A single glutamate sets the character of this site. It lies on a strand of the target, and in the starting design three basic side chains from the antibody converge on it while an acidic one sits uncomfortably close. The target is HPr, the phosphocarrier protein, here from Bacillota; it relays phosphate in the bacterial sugar-uptake system. The binder is an antibody Fv, with heavy-chain residues marked H: and light-chain residues L:, while target residues carry no prefix. Numbering runs sequentially along each chain.

Target sequence: MLSKKITIINESGLHARPAAILAQAAMKCDSEITIVTPEKTINPKSILGIMAAAIKKGTEIELQCEGTTEKEDLEKLAQLIESGLGE

Starting Fv: VH: EVQLVESGGGVVQPGGSLRLSCVASGFKLFKHRMNWVRQAPGKGLEWVAFVRQDPDNKYYAESVRGRFTISRDDSKNTVFLQMDSLRPEDTAIYYCAKDEGVSTDYHYRYDFAHWGQGTLVTVSS VL: QSALTQPASVSGSPGQSITISCTGTTSDVENFKYVSWYQQHPGKAPKAIIFDVSKRPSGISNRFSGSKFGNTASLTISGLQAEDEADYYCAAKAGSKRYLFGGGTKVTVL

In silico complex, binder last:
């Protein structure tokens, strides 16, 4: 299994629009995907799960991918998060 | 000091039930995926069950599917294995095991990084 | 169902190198991407010695090395010592859902 630590750069955190962009991208991945925050874990394929976590700017998360395409999925999702999820 | 302490083993008749507990200390359970592995006397290791951080994301060996249930209570730092319809071939030491991350270019994670000392289950008439 | 095949026993003299094989019968090459190895002394819990084919956990001697070629993984113990006498198990993950352990190899130091 592969993972990467990423700091959230979105000024208002992972609110509705970035949450939707992340969930849509995650749903296209074949990997089992988990986001670990300092306080809880999230299934990033769930928009409601992302928003309920109340992830704020500056939060360090760990993105975890496991499966036959785990490297490709991790790289794609990490780049998307690091680019600001459309912001 | 990661520690995993299994308990709840004992002697039970075929068809009986037992509930195993694995109490974790030295880390926060909610961040980790957890496994049960068993070892029959004089035999090798056999993977039994797996639960990811999502408590509903569970998998079982075919030999125990439909009879065993893995669960987790992250607020108590405890993993459980409910064992129903026990058979003589379920006689084993049951270990719980924790995953771990190792940093390099990527953060690699692997299962069975830390093991408890096990709890003995004996299924016998 | 697929199994991981290990020799039942391997022996060597102190200071020698020995190699333990672990051969998969599955056709899934990804299953062998994450081979790990465990050492178990009598009456003790298993201990991880190799993960991801060739990586060592912290505190594991560099006398232990791992490699893979095709569907066969290998654990090599160099500079064999009496304390290396134990049972050794390989494990591999089948996709994202299951684990398989090898049958185990008893290492004897002569």
């Amino acid at each position: 299994m592969l993972s990467k630590k990423i700091t959230i750069i979105n000024e208002s955190g992972l609110h509705a629009r970035p949450a939707a962009i992340l969930a849509q991208a995650a749903m296209k991945c074949d990997s089992e995907i988990t986001i670990v925050t300092p306080e809880k874990t999230i299934n990033p394929k769930s928009i409601l799960g992302i928003m309920a976590a109340a992830i704020k700017k500056g939060t360090e998360i760990e993105l975890q991918c496991e499966g036959t395409t785990e490297k490709e999925d991790l790289e794609k999702l990490a780049q998307l998060i690091e680019s600001g999820l459309g912001e | 000091e990661v520690q995993l302490v299994e308990s709840g083993g004992g002697v039970v008749q075929p068809g009986g039930s037992l509930r195993l507990s694995c109490v974790a200390s030295g880390f926060k359970l909610f961040k980790h995926r957890m496994n049960w592995v068993r070892q029959a006397p004089g035999k090798g290791l056999e993977w039994v069950a797996f639960v990811r951080q999502d408590p509903d994301n569970k998998y079982y060996a075919e030999s125990v599917r439909g009879r065993f249930t893995i669960s987790r209570d992250d607020s108590k730092n405890t993993v459980f294995l409910q064992m129903d319809s026990l058979r003589p071939e379920d006689t084993a030491i049951y270990y719980c095991a924790k995953d771990e991350g190792v940093s390099t270019d990527y953060h690699y994670r692997y299962d069975f990084a830390h093991w408890g000392q096990g709890t003995l289950v004996t299924v016998s008439s | 169902q697929s199994a991981l095949t290990q020799p039942a026993s391997v022996s060597g003299s102190p200071g020698q190198s020995i190699t333990i094989s672990c051969t998969g019968t599955t056709s899934d090459v990804e299953n062998f991407k994450y081979v790990s190895w465990y050492q178990q002394h009598p009456g003790k819990a298993p201990k991880a010695i190799i993960f991801d084919v060739s990586k060592r956990p912290s505190g594991i001697s560099n006398r232990f090395s791992g490699s893979k070629f095709g569907n066969t993984a290998s654990l090599t113990i160099s500079g064999l010592q009496a304390e290396d006498e134990a049972d050794y198990y390989c494990a591999a993950k089948a996709g994202s859902k299951r684990y398989l352990f090898g049958g185990g190899t008893k290492v004897t130091v002569l």

That glutamate is E66. H:R33, H:R52 and L:K93 formed salt bridges with it, and H:D111 was the acidic neighbor. Around it, H:F30 covered the P38–T41 stretch, the third heavy-chain loop ran along M1, L2 and S3, and L:Y34 reached E70.

All structures here are computed models, and the effect of each sequence change was inferred from a structure predictor's own confidence in the interface, not measured. Each variant was compared with the incumbent, the best design up to that point.

## H:F30->Y / H:Y106->S

H:F30, in the first heavy-chain loop, lay against P38, E39, K40 and T41. H:Y106, in the third, packed on L74 and hydrogen-bonded to E75. As I read the prediction, this pair of substitutions was a loss for binding, so the starting design remained the incumbent. Neither new side chain was placed reliably. Serine is much smaller than tyrosine and has no ring, which may have cost contact near E75, but the pair cannot be split into separate effects.

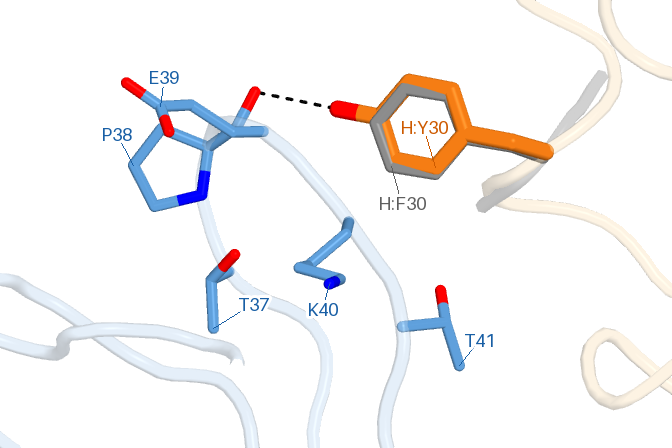
Close-up of H:F30->Y near T37, P38, E39, K40 and T41, with the old side chain in gray, the new one in orange and the target's residues in blue. Each close-up shows one of several predicted models, with close polar atoms joined by dashes; the text follows the consensus of the predictions, so the two can differ.

## H:K31->T

H:K31 sat next to H:F30 and rested on V36. Against the target, the H:K31->T variant was predicted to perform far worse than the incumbent, which was kept. The model gave no dependable position for the threonine. A likely reason is size: threonine is much shorter than lysine and offers less chain to lay against V36.

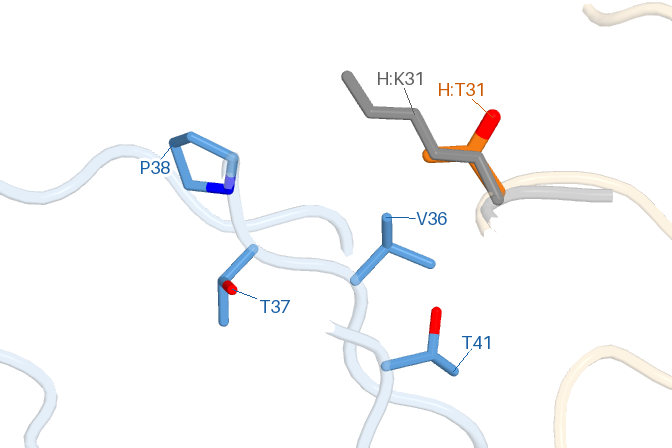
Close-up of H:K31->T with V36, T37, P38 and T41.

## H:D99->N

H:D99, at the start of the third heavy-chain loop, made only marginal contact with M1. One would expect the H:D99->N variant to bind the target much more weakly than the incumbent, which stayed in place. The asparagine could not be positioned with confidence. The substitution removed a negative charge at nearly constant size, so the charge may matter, but so slight a contact does not explain so large a predicted drop.

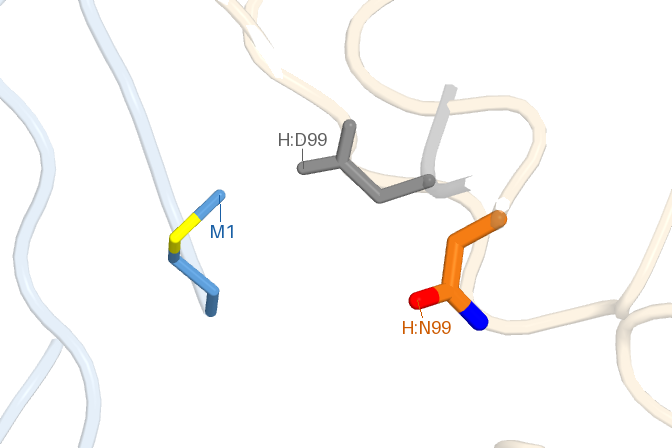
Close-up of H:D99->N with M1.

## H:N57->G / L:S96->K

H:N57, in the second heavy-chain loop, hydrogen-bonded to E32. L:S96, in the third light-chain loop, only grazed E32 and E66. As I read the prediction, the combination was a loss for binding, and the incumbent did not change. H:G57 had no steady contact, and H:K96 does not exist here: it was L:K96 that merely brushed D30. Elsewhere, H:R52 gave up its salt bridge with E66 for a hydrogen bond to T34. Glycine has no side chain to replace the bond to E32, a plausible contributor, though the two substitutions were never separated.

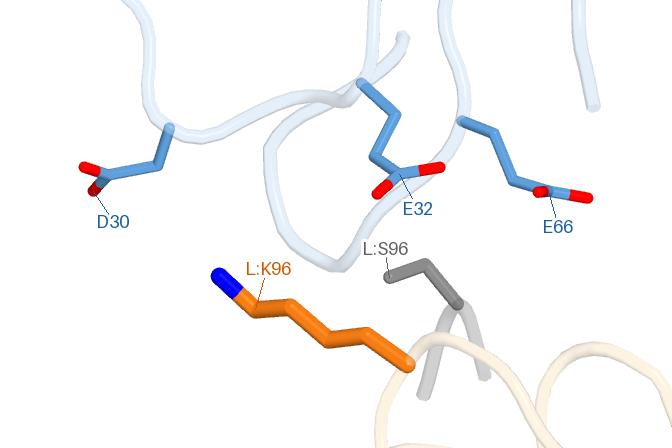
Close-up of L:S96->K with D30, E32 and E66.

## H:F30->R

This variant returned to H:F30 and its contacts with P38, E39, K40 and T41, this time substituting arginine alone. Against the target it was predicted to perform far worse than the incumbent, which was retained. The arginine had no reliable placement. The probable cost was the aromatic ring, whose flat, nonpolar surface a charged, flexible side chain does not reproduce.

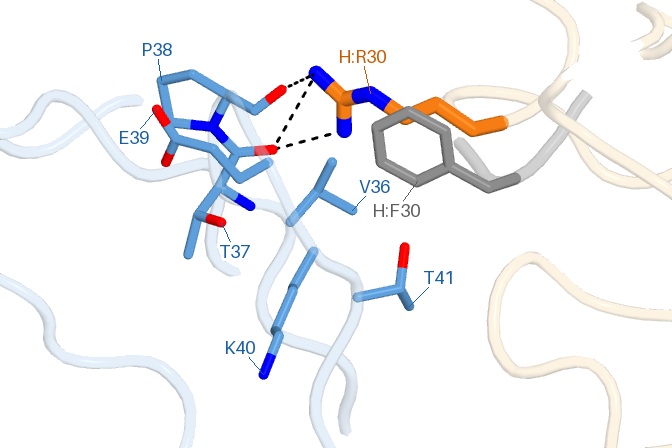
Close-up of H:F30->R with V36, T37, P38, E39, K40 and T41.

## H:R52->L / H:R109->I

H:R52, in the second heavy-chain loop, packed on E32 and formed a salt bridge with E66. H:R109, in the third, packed on M1, S3 and Q64, paired with E62 through charge, and shared a backbone hydrogen bond with M1. One would expect this variant to bind the target more tightly than the incumbent, and it became the new one. H:L52 found no steady partner. H:I109 kept the backbone bond and its packing on M1 and Q64, but lost the salt bridge with E62. Isoleucine may suit the nonpolar side chain of M1, though this variant alone could not say which substitution helped.

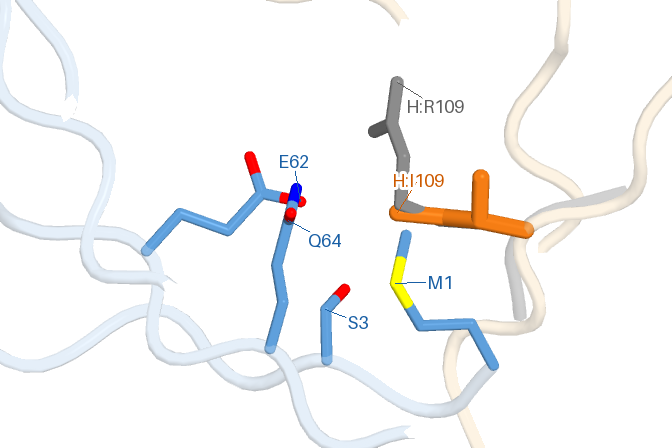
Close-up of H:R109->I with M1, S3, E62 and Q64.

## H:L52->R

Here the leucine just introduced, which touched nothing steadily, was turned back into arginine while H:I109 stayed. As I read the prediction, H:L52->R was a gain for binding, and it was carried forward. H:R52 again packed on E32 and formed its salt bridge with E66, and H:N57 regained its hydrogen bond to E32, while L:K97 let go of E32. Opposite charge is the likely reason. The new incumbent differed from the starting design only by H:R109->I, so that substitution was favorable by itself in the prediction.

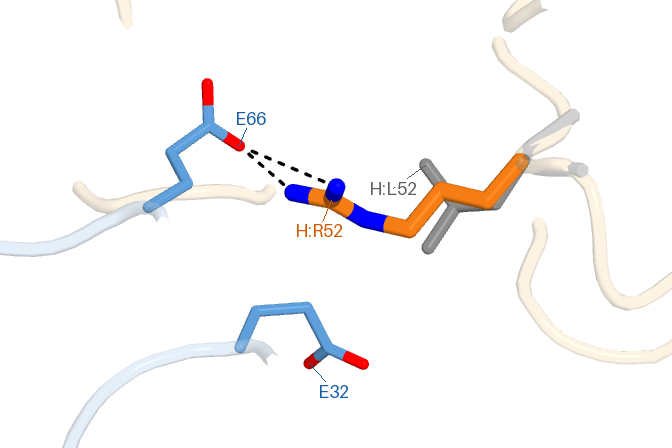
Close-up of H:L52->R with E32 and E66.

## L:Y34->W

L:Y34, in the first light-chain loop, packed on E66 and E70, and its side chain hydrogen-bonded to E70 and to the backbone of G67. Against the target, the L:Y34->W variant was predicted to perform better than the incumbent, and it took over that role. The tryptophan packed on G67 and T68 instead, and those hydrogen bonds were gone, as was one from L:K33 to G67. The larger aromatic surface probably made up for them.

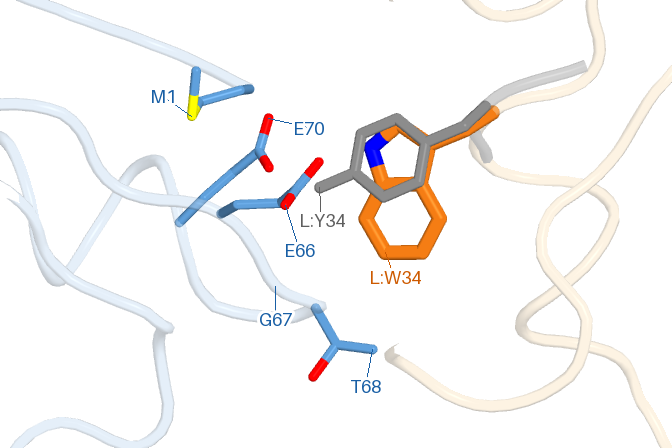
Close-up of L:Y34->W with M1, E66, G67, T68 and E70.

## H:H107->Q

H:H107, in the third heavy-chain loop, packed on S3 and shared a backbone hydrogen bond with it. One would expect the H:H107->Q variant to bind the target much more weakly than the incumbent, which was kept. Yet the glutamine preserved both contacts and added another hydrogen bond to S3. Next door, H:Y106 lost its packing on L2 and its hydrogen bond to K71. That disturbance may be part of the answer, but the local contacts do not account for the result.

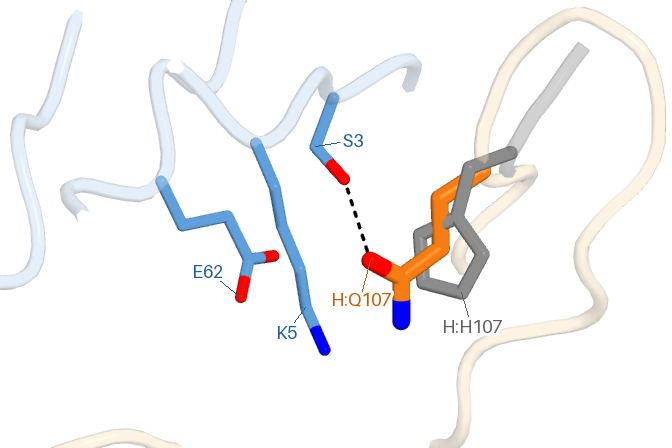
Close-up of H:H107->Q with S3, K5 and E62.

## H:F30->W

In the incumbent, H:F30 packed on P38, E39 and K40. As I read the prediction, H:F30->W was a large loss for binding, and the incumbent stood. The tryptophan held all three contacts and added V36, but H:K31 no longer touched V36. The bulkier ring may have crowded out its neighbor, so extra contact at this position was not necessarily useful.

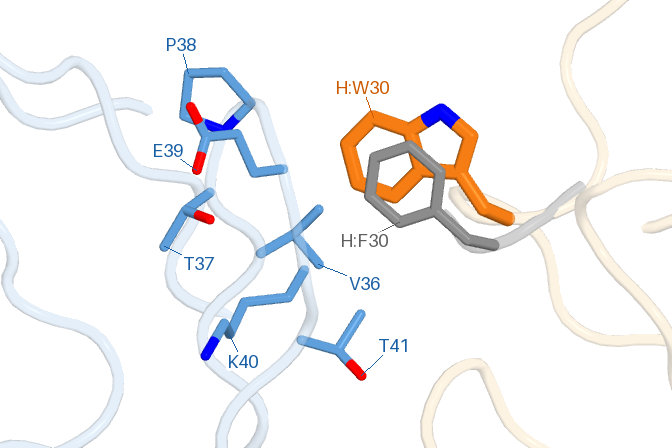
Close-up of H:F30->W with V36, T37, P38, E39 and K40, along with T41.

## H:N57->K

H:N57 again offered its hydrogen bond to E32, and this variant put lysine there with no other change. Against the target it was predicted to perform better than the incumbent, and it was carried forward. H:K57 packed on E32 and formed a salt bridge with it. Lysine brings a positive charge to an acidic residue, where asparagine is neutral.

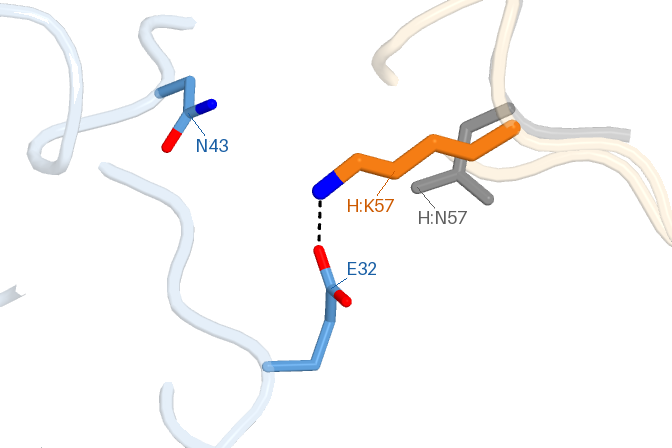
Close-up of H:N57->K with E32 and N43.

## H:R52->Y / H:Y106->W

H:R52 packed on E32 and held its salt bridge with E66, while H:Y106 packed on L2 and K71 and hydrogen-bonded to K71 and E75. One would expect the double variant to bind the target much more weakly than the incumbent, which was retained. H:Y52 still packed on E32 but had only a hydrogen bond to E66. H:W106 packed more widely, on L2, K71, L74 and E75, without hydrogen bonds. Lost charge pairing and lost polar contacts could both have contributed; the pair does not apportion them.

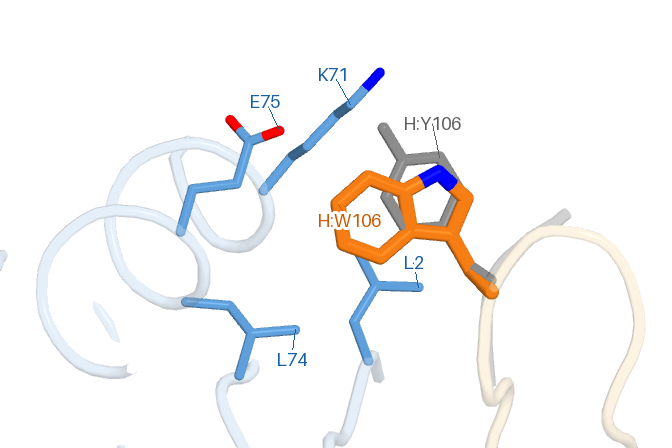
Close-up of H:Y106->W with L2, K71, L74 and E75.

## H:Q53->M / H:Y106->V

H:Q53, in the second heavy-chain loop, packed on T41 and hydrogen-bonded to Q64; H:Y106 had the same contacts as before. As I read the prediction, this combination was a large loss for binding, and the incumbent was unchanged. H:M53 packed on T34 and T41 but lost the bond to Q64, and H:V106 only skimmed L2 and S3. Both positions gave up polar groups, a reasonable explanation that leaves their shares unknown.

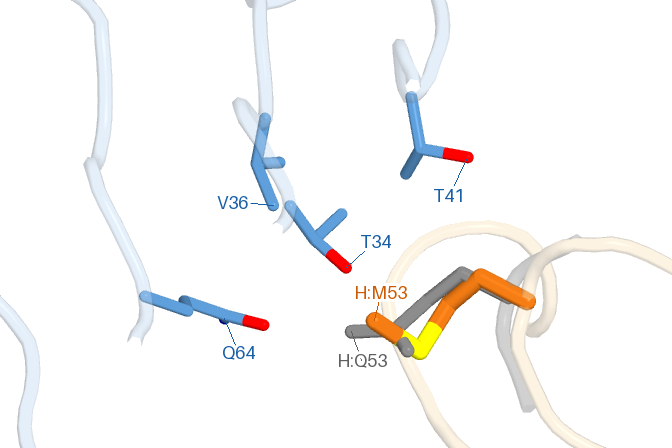
Close-up of H:Q53->M with T34, V36, T41 and Q64.

## H:I109->T

H:I109 packed on M1 and Q64 and kept its backbone hydrogen bond with M1. Against the target, the H:I109->T variant was predicted to perform far worse than the incumbent, which was kept. The threonine had no trustworthy position. It is smaller and more polar than isoleucine, so it probably offered M1 a poorer nonpolar surface.

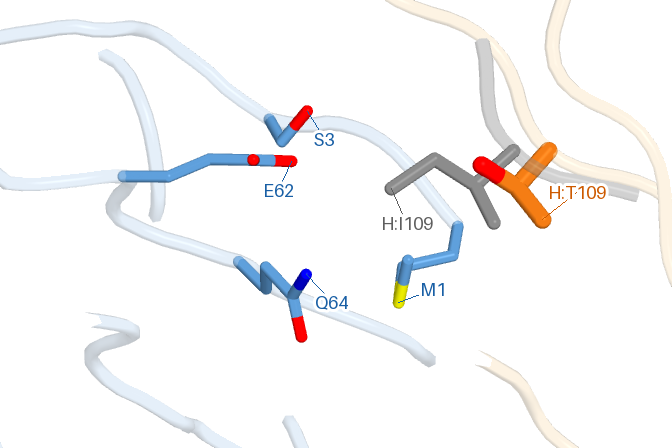
Close-up of H:I109->T with M1, S3, E62 and Q64.

## H:Y106->I

This variant changed H:Y106 alone, with its packing on L2 and K71 and its hydrogen bonds to K71 and E75. One would expect it to bind the target much more weakly than the incumbent, which stayed. H:I106 packed only on L2. Isoleucine has neither the ring nor the hydroxyl of tyrosine, and the loss of contact with K71 and E75 fits the outcome.

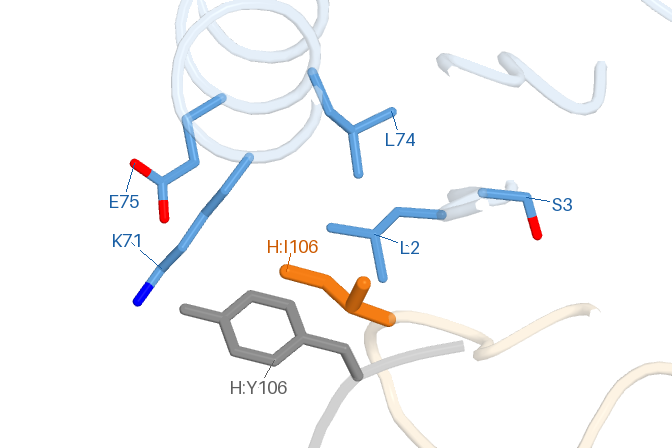
Close-up of H:Y106->I with L2, S3, K71, L74 and E75.

## H:I109->S

The last variant put serine in place of H:I109, which still packed on M1 and Q64 and shared its backbone bond with M1. As I read the prediction, H:I109->S was a large loss for binding, and the incumbent held. The serine was not placed with confidence either. Being small and polar, it likely gave M1 too little nonpolar contact.

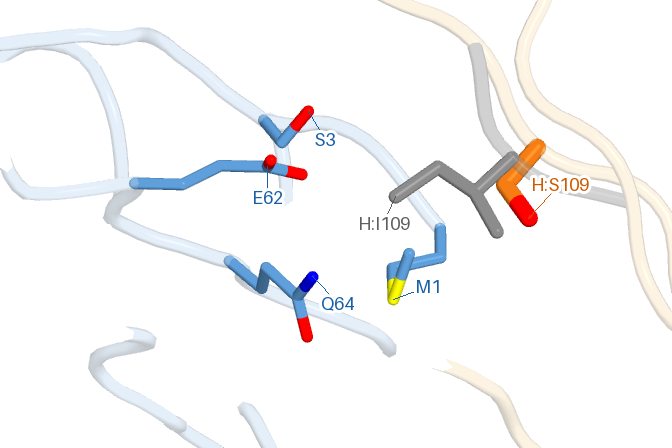
Close-up of H:I109->S with M1, S3, E62 and Q64.

The best design overall was therefore the one that took up H:N57->K, carrying H:R109->I, L:Y34->W and H:N57->K. It was predicted to be far better than the starting design, with a confidently modeled interface.

Final Fv: VH: EVQLVESGGGVVQPGGSLRLSCVASGFKLFKHRMNWVRQAPGKGLEWVAFVRQDPDKKYYAESVRGRFTISRDDSKNTVFLQMDSLRPEDTAIYYCAKDEGVSTDYHYIYDFAHWGQGTLVTVSS VL: QSALTQPASVSGSPGQSITISCTGTTSDVENFKWVSWYQQHPGKAPKAIIFDVSKRPSGISNRFSGSKFGNTASLTISGLQAEDEADYYCAAKAGSKRYLFGGGTKVTVL

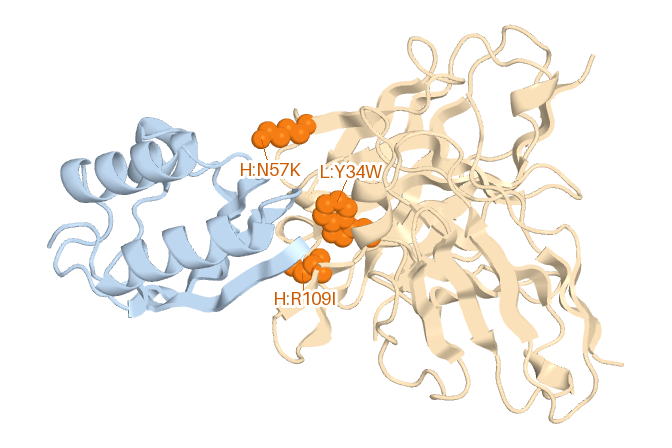
The whole final complex, with the target in pale blue, the binder in pale orange and the side chains that differ from the start as orange spheres.

## What this target wants from a binder

The predictions favor positive charge facing the acidic strand residues: arginine at H:52 for E66 and E32, and lysine at H:57 for E32. Leucine at H:52 was the poorer choice, while tyrosine there was tried only alongside another change.

Against M1, they favor a nonpolar side chain at H:109. Isoleucine was preferred to arginine, and threonine and serine were strongly disfavored. Beside G67 and T68, they favor a broad aromatic at L:34, with tryptophan ahead of tyrosine.

H:106 appears to need tyrosine, which combines a ring with hydrogen bonds to K71 and E75. Isoleucine failed there by itself in the prediction; serine, tryptophan and valine appeared only in losing pairs. At H:30, phenylalanine suits the P38–T41 stretch: arginine and tryptophan were each strongly disfavored, and tyrosine was tested only in a pair.

H:K31, H:D99 and H:H107 are best left alone, although the contacts explain only the first with any ease. H:Q53 is probably worth keeping for Q64, but it was never tested in isolation. What to avoid, on this evidence, is trading charge away near E32 and E66, placing small polar residues against M1, and assuming that more contacts mean a better interface.